The starting design was an 84-residue minibinder that set its first helix and two strands against a largely helical patch of human SET domain-containing protein 9 (SETD9).

Target sequence: MPGRLLRGLWQRWRRYKYRFVPWIALNLSHNPRTLRYVPEESKDKVISDEDVLGTLLKVFQALFLNDFNKQSEILSMLPESVKSKYQDLLAVEHQGVKLLENRHQQQSTFKPEEILYKTLGFSVAQATSSLISAGKGVFVTKGLVPKGAVVSMYPGTVYQKYEPIFFQSIGNPFIFRCLDGVLIDGNDKGISKVVYRSCNGRDRLGPLKMSDSTWLTSEIHNPLAVGQYVNNCSNDRAANVCYQEFDVPAVFPIELKQYLPNIAYSYDKQSPLRCVVLVALRDINQGEELFSNYYTIVS

Starting binder: KVRITIEGSDPLKIRQIIDRAIQIAESLGGVVKLEERVEYSGDKWTWTVKITVEGLSEEDAQRFAEQIRKIAEQLGVKVEVTIE

This is the structural model for those sequences.
Amino acid sequence: MPGRLLRGLWQRWRRYKYRFVPWIALNLSHNPRTLRYVPEESKDKVISDEDVLGTLLKVFQALFLNDFNKQSEILSMLPESVKSKYQDLLAVEHQGVKLLENRHQQQSTFKPEEILYKTLGFSVAQATSSLISAGKGVFVTKGLVPKGAVVSMYPGTVYQKYEPIFFQSIGNPFIFRCLDGVLIDGNDKGISKVVYRSCNGRDRLGPLKMSDSTWLTSEIHNPLAVGQYVNNCSNDRAANVCYQEFDVPAVFPIELKQYLPNIAYSYDKQSPLRCVVLVALRDINQGEELFSNYYTIVS
Amino acid sequence: KVRITIEGSDPLKIRQIIDRAIQIAESLGGVVKLEERVEYSGDKWTWTVKITVEGLSEEDAQRFAEQIRKIAEQLGVKVEVTIE
Repeated sequence: MPGRLLRGLWQRWRRYKYRFVPWIALNLSHNPRTLRYVPEESKDKVISDEDVLGTLLKVFQALFLNDFNKQSEILSMLPESVKSKYQDLLAVEHQGVKLLENRHQQQSTFKPEEILYKTLGFSVAQATSSLISAGKGVFVTKGLVPKGAVVSMYPGTVYQKYEPIFFQSIGNPFIFRCLDGVLIDGNDKGISKVVYRSCNGRDRLGPLKMSDSTWLTSEIHNPLAVGQYVNNCSNDRAANVCYQEFDVPAVFPIELKQYLPNIAYSYDKQSPLRCVVLVALRDINQGEELFSNYYTIVS
Repeated sequence: KVRITIEGSDPLKIRQIIDRAIQIAESLGGVVKLEERVEYSGDKWTWTVKITVEGLSEEDAQRFAEQIRKIAEQLGVKVEVTIE
């Protein structure tokens, strides 16, 4: 009975076919396409996944606590094991009079960029690039970035290598290709923006967001989520950051997922969520623009 | 609430409808959600796109729906538009 063997090959072919045929068809129609990727030789990691996770948890925890008055509704919906981490802060909020006495909590409400500086010793933001005609870039606005620091995150909708990317791929310079073929669509406009919002709404549990959508807006809550605007290096501008892939572990704190600037295109419990961080290749001074080592395929 | 279902085999024509729908809906202050599906059967690719637009007045929703029906008719693409 060749049916079982043929069905297995057919299923593999369907998944492979789905991955490439819509992408290939759109390329062959002479529509402009771009694809960011790093060479295979760049798969070595500068820092461990444990160090990446530790940094993200430290930053996301600080962002969460800075906005704690708004987090109590979310915490009330979560298991006691999560709420117990915040018992003292929940008690203070329950006693509203003590909140007024404790004016230090009002002064601890900072802009996200200030929280980043207080947590990591530096801050980044997007601004007009120092490169003529490059549009936006990303700059170190405050402090010094040490070599090996996580400086930014590449935001966007995440597509597994067997998932087709459809209409959002046409004329899109913000598609990042991971080494294993996972794609991240970091475009904050048009169809890409709508797809990300649709996925975020799909995964939302009441007031609890399972990803950050504010990177699509002018008021971002995760200040690391600007990596799609980091420009490519050149002969005159050596790379000072590199891309590093990171899979979000299953034990990632649920209350902190609201700061992850990535969301899976389809709901799939079998695959971890891929994130991409940018890691400093050297010390980076205040006022410097970030430049990464990637390639763009333009048709 | 306006619901648009687009079905067809020409991805560039479907893309044009999607782009116009997003452009018009956002200019009216609407919130756009989008789902897409592709299927291969009978040596033919078929795309299904579902667009939901929320936050439009009843007048804007009816005008939006008529504009989308016109664009789809001009392109020869099958659409179904409903208003709630």

All structures here were predicted, and each change in binding reflects how a model rated that variant's interface, with nothing measured.

The target's F167 lay at the center, surrounded by P11, I14, R15 and I18 of the binder's first helix and by W47 and V49 of its third strand. Binder residues I18, I22 and V32 covered a neighboring nonpolar patch, the target's I191 and V194. Along the binder's second strand, L34 made a backbone hydrogen bond to target S198, and E36 made hydrogen bonds to target Q168 and Y265. Farther out, the binder's V38 and W47 met target F166, and its W45 met target Y18. This design was the first baseline, the running best against which each variant was judged.

Round 1 paired two substitutions, P11→W/L34→V. In the first helix, P11 had rested against target L26 and F167, while L34 had supplied the second strand's backbone bond to target S198. Computed binding went down, and the baseline stayed. The model could not place this variant reliably. A bulky tryptophan may have crowded the helix contact, or valine may have been too short for its site, but the two effects could not be separated.

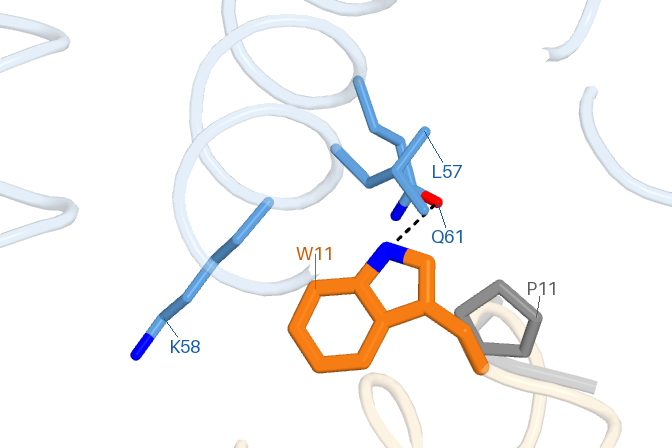
P11→W, with the old binder laid onto the new pose, the old side chain in gray, the new one in orange, and target L57, K58 and Q61 in blue. Here and below, any dashes link polar atoms that lie close in one sampled model; the text follows the consensus of the predictions, so the two can differ.

Round 2 tried I22→D/E39→I. The helix residue I22 had lain against target I191 and V194, whereas E39, on the second strand, had no consistent partner. The pair was computed to be unfavorable and was dropped. No dependable pose emerged. Putting a charged aspartate against two nonpolar side chains was a plausible cost, since burial strips a carboxylate of its water, although a contribution from position 39 could not be excluded.

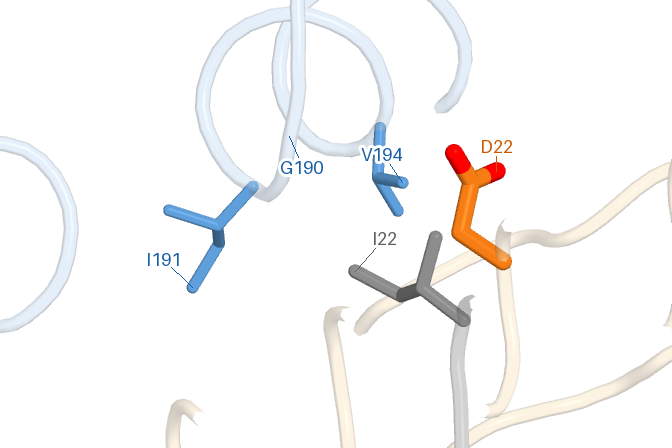
The binder's I22→D substitution, shown with target G190, I191 and V194.

Round 3 combined I14→V, at a helix position touching target F167, with L34→I, at the strand position bonded to target S198. By the model, the variant was about as likely to bind as the baseline, which was retained. Its placement was uncertain, so contacts offered no explanation. Both substitutions were conservative, and they could have been individually harmless or could have offset each other.

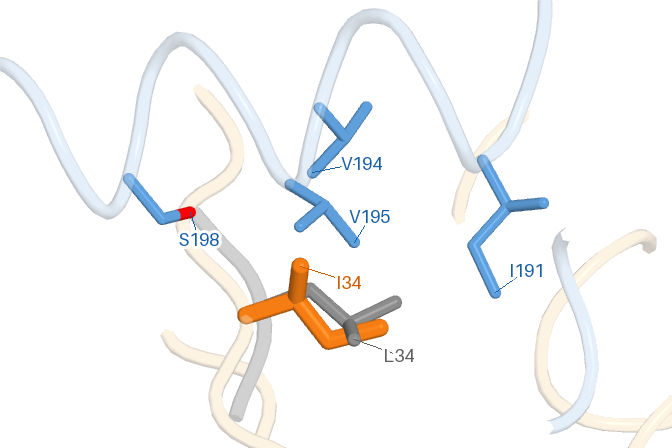
L34→I on the binder, with target I191, V194, V195 and S198.

Round 4 made V31→E/L34→I, both on the second strand. V31 had made no lasting contact with the target, and L34 had engaged target S198 through its backbone. Computed binding went up, and this variant became the baseline. I34 kept the backbone bond and also settled against target I191, V194 and V195. E31 found no steady partner, and the binder's E36 stopped packing against target Y265. Isoleucine favors strands, and its branched shape may have suited this nonpolar patch. Still, the same substitution had brought no gain alongside I14→V, so the credit belonged to the pair.

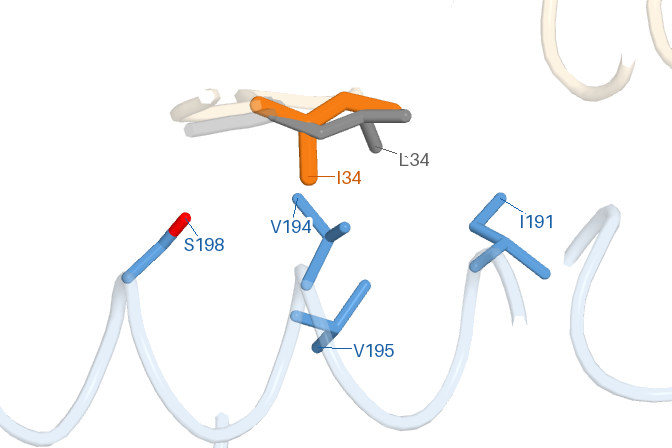
Target I191, V194, V195 and S198 around the binder's L34→I substitution.

Round 5 applied E31→V/I34→M. E31 had lacked a regular contact, while I34 had touched target I191, V194 and V195 and bonded to S198. The model judged this variant less likely to bind, so E31 and I34 stayed. There was no trustworthy pose to inspect. Flexible methionine may have fitted the patch less well, or the lost negative charge may have mattered near the target's basic residues.

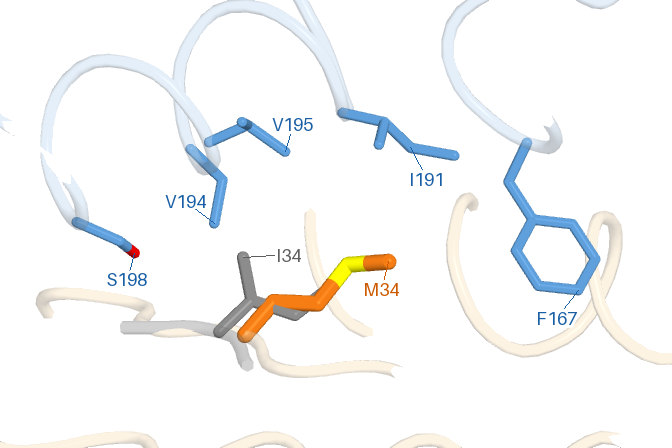
I34→M on the binder, with target F167, I191, V194, V195 and S198.

Round 6 tested E36→T alone. This second-strand glutamate had leaned on target F166 and hydrogen-bonded to target Q168 and Y265. Computed binding was essentially unchanged, and the substitution was not kept. T36 touched target F167 instead. Elsewhere, the binder gained contacts with target R14 and Y18, while its P11, R15 and I34 lost contact with target F167, I170 and V195, respectively. The glutamate's hydrogen bonds therefore appeared replaceable, perhaps because gains and losses balanced.

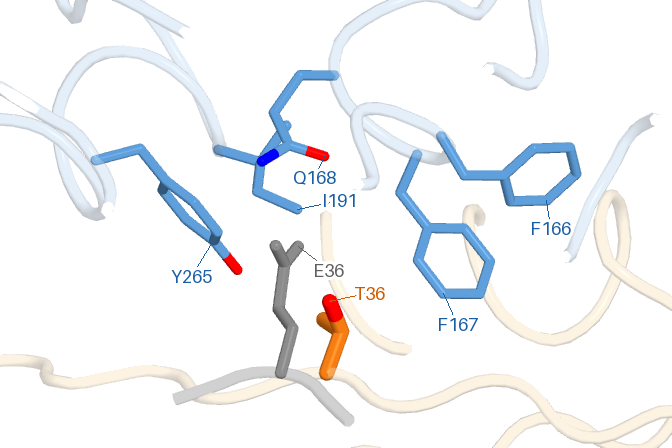
The binder's E36→T substitution among target F166, F167, Q168, I191 and Y265.

Round 7 made E36→V, replacing the same glutamate and its contacts with target F166, Q168 and Y265. The substitution was computed to be unfavorable, leaving the baseline in place. The model gave no firm placement. Valine is close to threonine in size but has no hydroxyl, so it may have given up polar character without reaching far enough to compensate through packing.

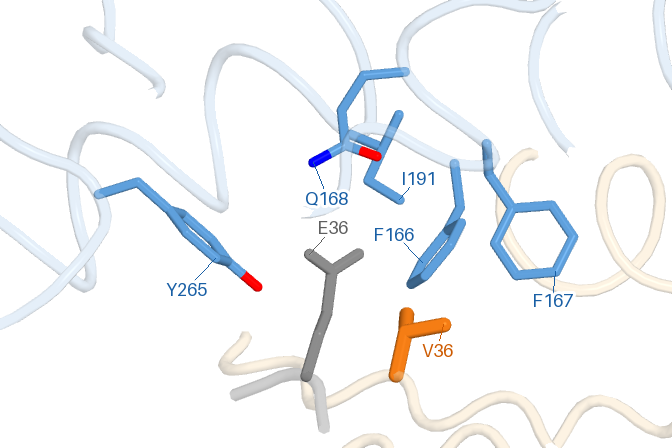
E36→V on the binder, with target F166, F167, Q168, I191 and Y265.

Round 8 introduced E26→A in the first helix. In the baseline, E26 had formed salt bridges with target K193 and R197. Computed binding went down sharply, and the glutamate was retained. The variant had no reliable pose, but alanine could have made neither salt bridge. Because this substitution came alone, it pointed directly to the importance of E26, probably as a charged anchor beside the nonpolar patch.

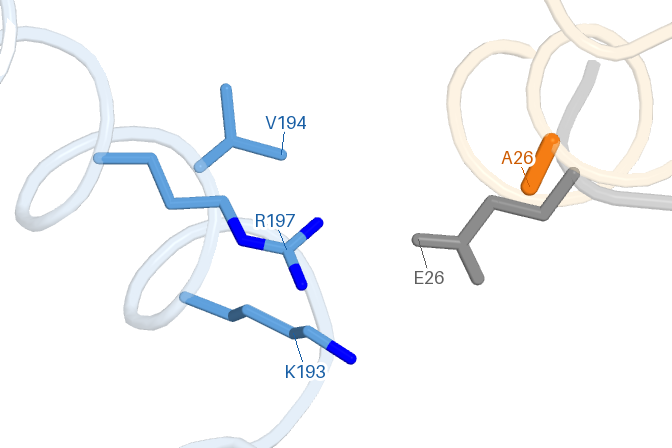
The binder's E26→A substitution, with target K193, V194 and R197.

Round 9 tried E36→I, again exchanging the glutamate that had met target F166, Q168 and Y265. By the model, the variant was more likely to bind, and it was carried forward as the baseline. I36 lay against target F167 and made a backbone hydrogen bond to target Y265. The gain came even though binder L12, W47 and V49 lost contact with target I170, P22 and F167, respectively. With threonine neutral and valine unfavorable, neither branching nor nonpolar character alone explained it. Isoleucine's extra carbon may have let it fill the space beside the target's F167 ring more completely.

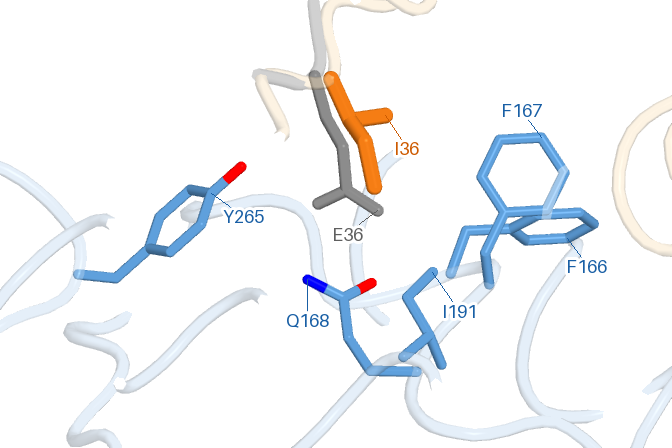
Target F166, F167, Q168, I191 and Y265 around the binder's E36→I substitution.

Round 10 made K33→H on the second strand, where lysine had only grazed target V194 and S198. Computed binding held about level, and the baseline did not change. Histidine made similarly faint contact with the same two residues, which probably explained the small effect. New contacts elsewhere, from binder L12 to target L26 and from binder Y40 and D43 to the target's R15, brought no clear benefit.

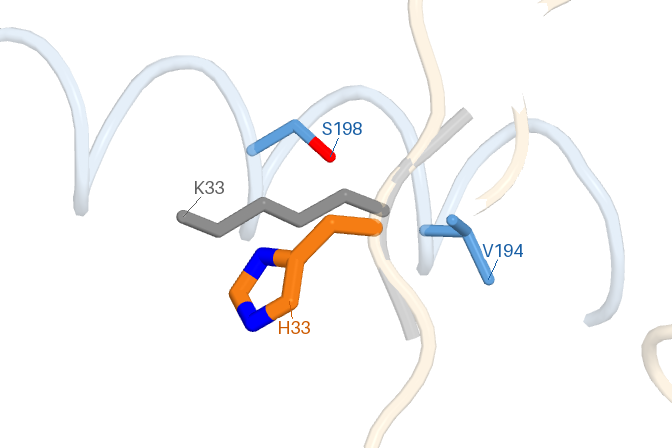
K33→H on the binder, shown with target V194 and S198.

Round 11 made K33→Y, replacing that same lysine at the fringe of target V194 and S198. The substitution was computed to be strongly favorable and entered the baseline. Y33 rested against target R197 and S198. Tyrosine's larger ring probably offered a broad contact surface that neither lysine nor histidine had supplied, and aromatic rings often pair well with arginine. Removing a positive charge seemed an insufficient explanation, since histidine is usually neutral and had not helped.

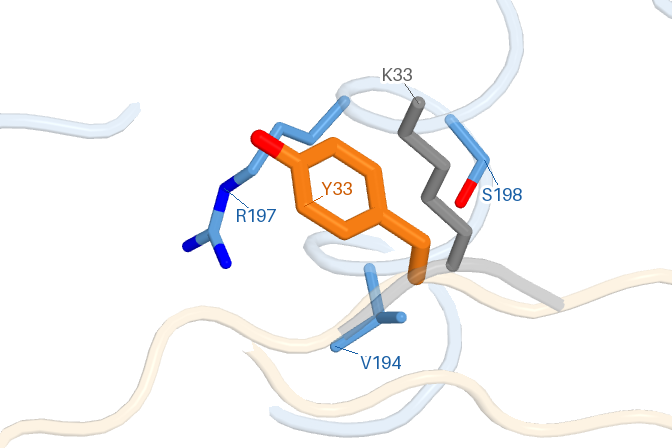
The binder's K33→Y substitution, with target V194, R197 and S198.

Round 12 combined R15→E/W45→F. The binder's R15, in the first helix, had touched target F167 and I170 and hydrogen-bonded to their backbones, while W45, on the third strand, had met target Y18. The model found the pair roughly neutral, and neither substitution was adopted. E15 kept the packing without the hydrogen bonds, and F45 still reached target Y18. Binder V38 also gained contact with Y18, and binder Y40 made backbone bonds to target R14 and Y18. Those additions may have made up for the loss, or the arginine's bonds may have contributed little.

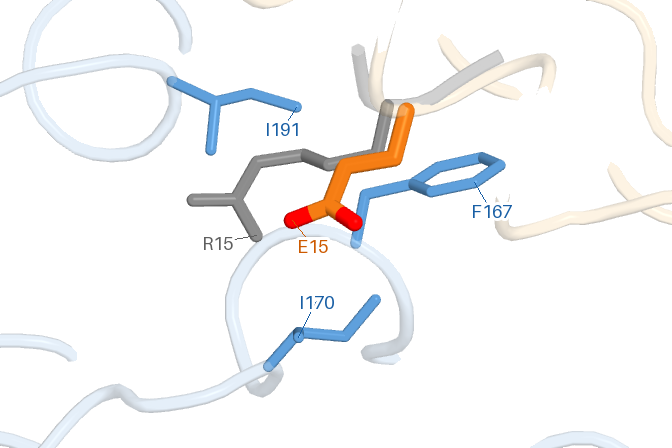
R15→E on the binder, with target F167, I170 and I191.

Round 13 tested I14→F, at a helix position where isoleucine had adjoined target F167. Computed binding stayed much the same, so I14 remained. F14 touched the same target ring. Binder L12, E31 and Y40 picked up contacts with target F166, R197 and R14, respectively, while binder E26 lost its salt bridge to target K193. The position appeared to accept a larger nonpolar side chain without rewarding it.

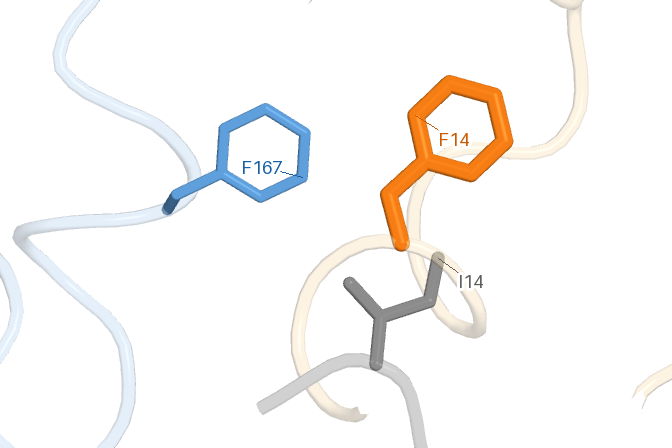
The binder's I14→F substitution beside target F167.

Round 14 made I22→M, at the helix position that had covered target I191 and V194. The variant was far less likely to bind, by the model, and was set aside. M22 still touched both residues and also reached target G190. However, binder I14, R15 and I18 lost their packing against target F167, I170 and I191, respectively, and new contacts from binder E31, Y40 and W47 did not compensate. The longer side chain may have shifted the helix off its seat. Together with the aspartate variant, this suggested that position 22 needed a compact nonpolar shape.

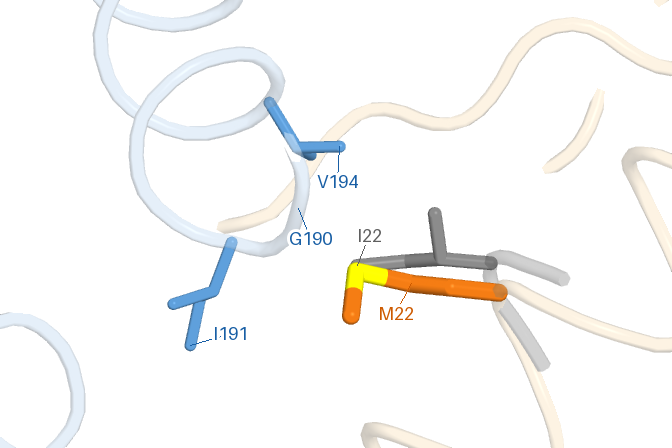
I22→M on the binder, with target G190, I191 and V194.

The best design overall was the round 11 variant, which carried V31→E/K33→Y/L34→I/E36→I, all on the second strand. Its computed binding was far above that of the start, and its interface was predicted with confidence.

Final binder: KVRITIEGSDPLKIRQIIDRAIQIAESLGGEVYIEIRVEYSGDKWTWTVKITVEGLSEEDAQRFAEQIRKIAEQLGVKVEVTIE

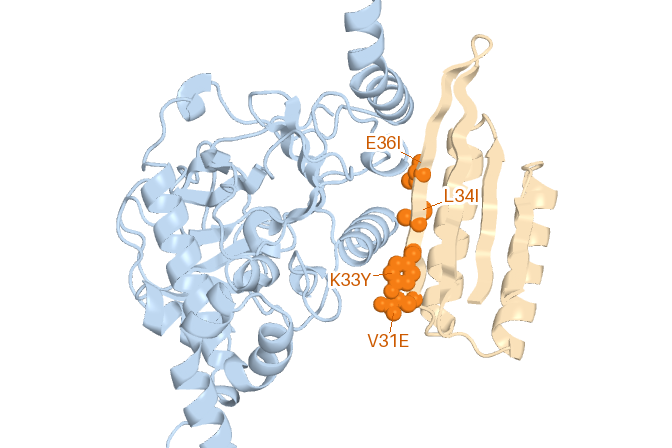
The whole final complex, with the target in pale blue, the binder in pale orange, and side chains that differ from the start as orange spheres.

The predictions favored a binder that enclosed target F167 and covered the adjacent I191, V194 and V195 with closely fitting nonpolar side chains. On the binder, that meant isoleucine at 22 and 36, and at 34 in company with E31, supported by P11, I14, I18, V32 and W47. At the edge of this patch, they favored an acidic residue at binder position 26, facing target K193 and R197, and tyrosine at 33, against target R197 and S198. Backbone hydrogen bonds from binder positions 32 and 34 held the strand along that same edge. Binder position 14 tolerated phenylalanine, and 15 and 45 tolerated a joint change. The substitutions to avoid, by the model, were chiefly alanine at 26 and methionine at 22, followed by valine at 36. Tryptophan at 11, aspartate at 22, and valine or methionine at 34 were also suspect, though each was seen only as part of a pair.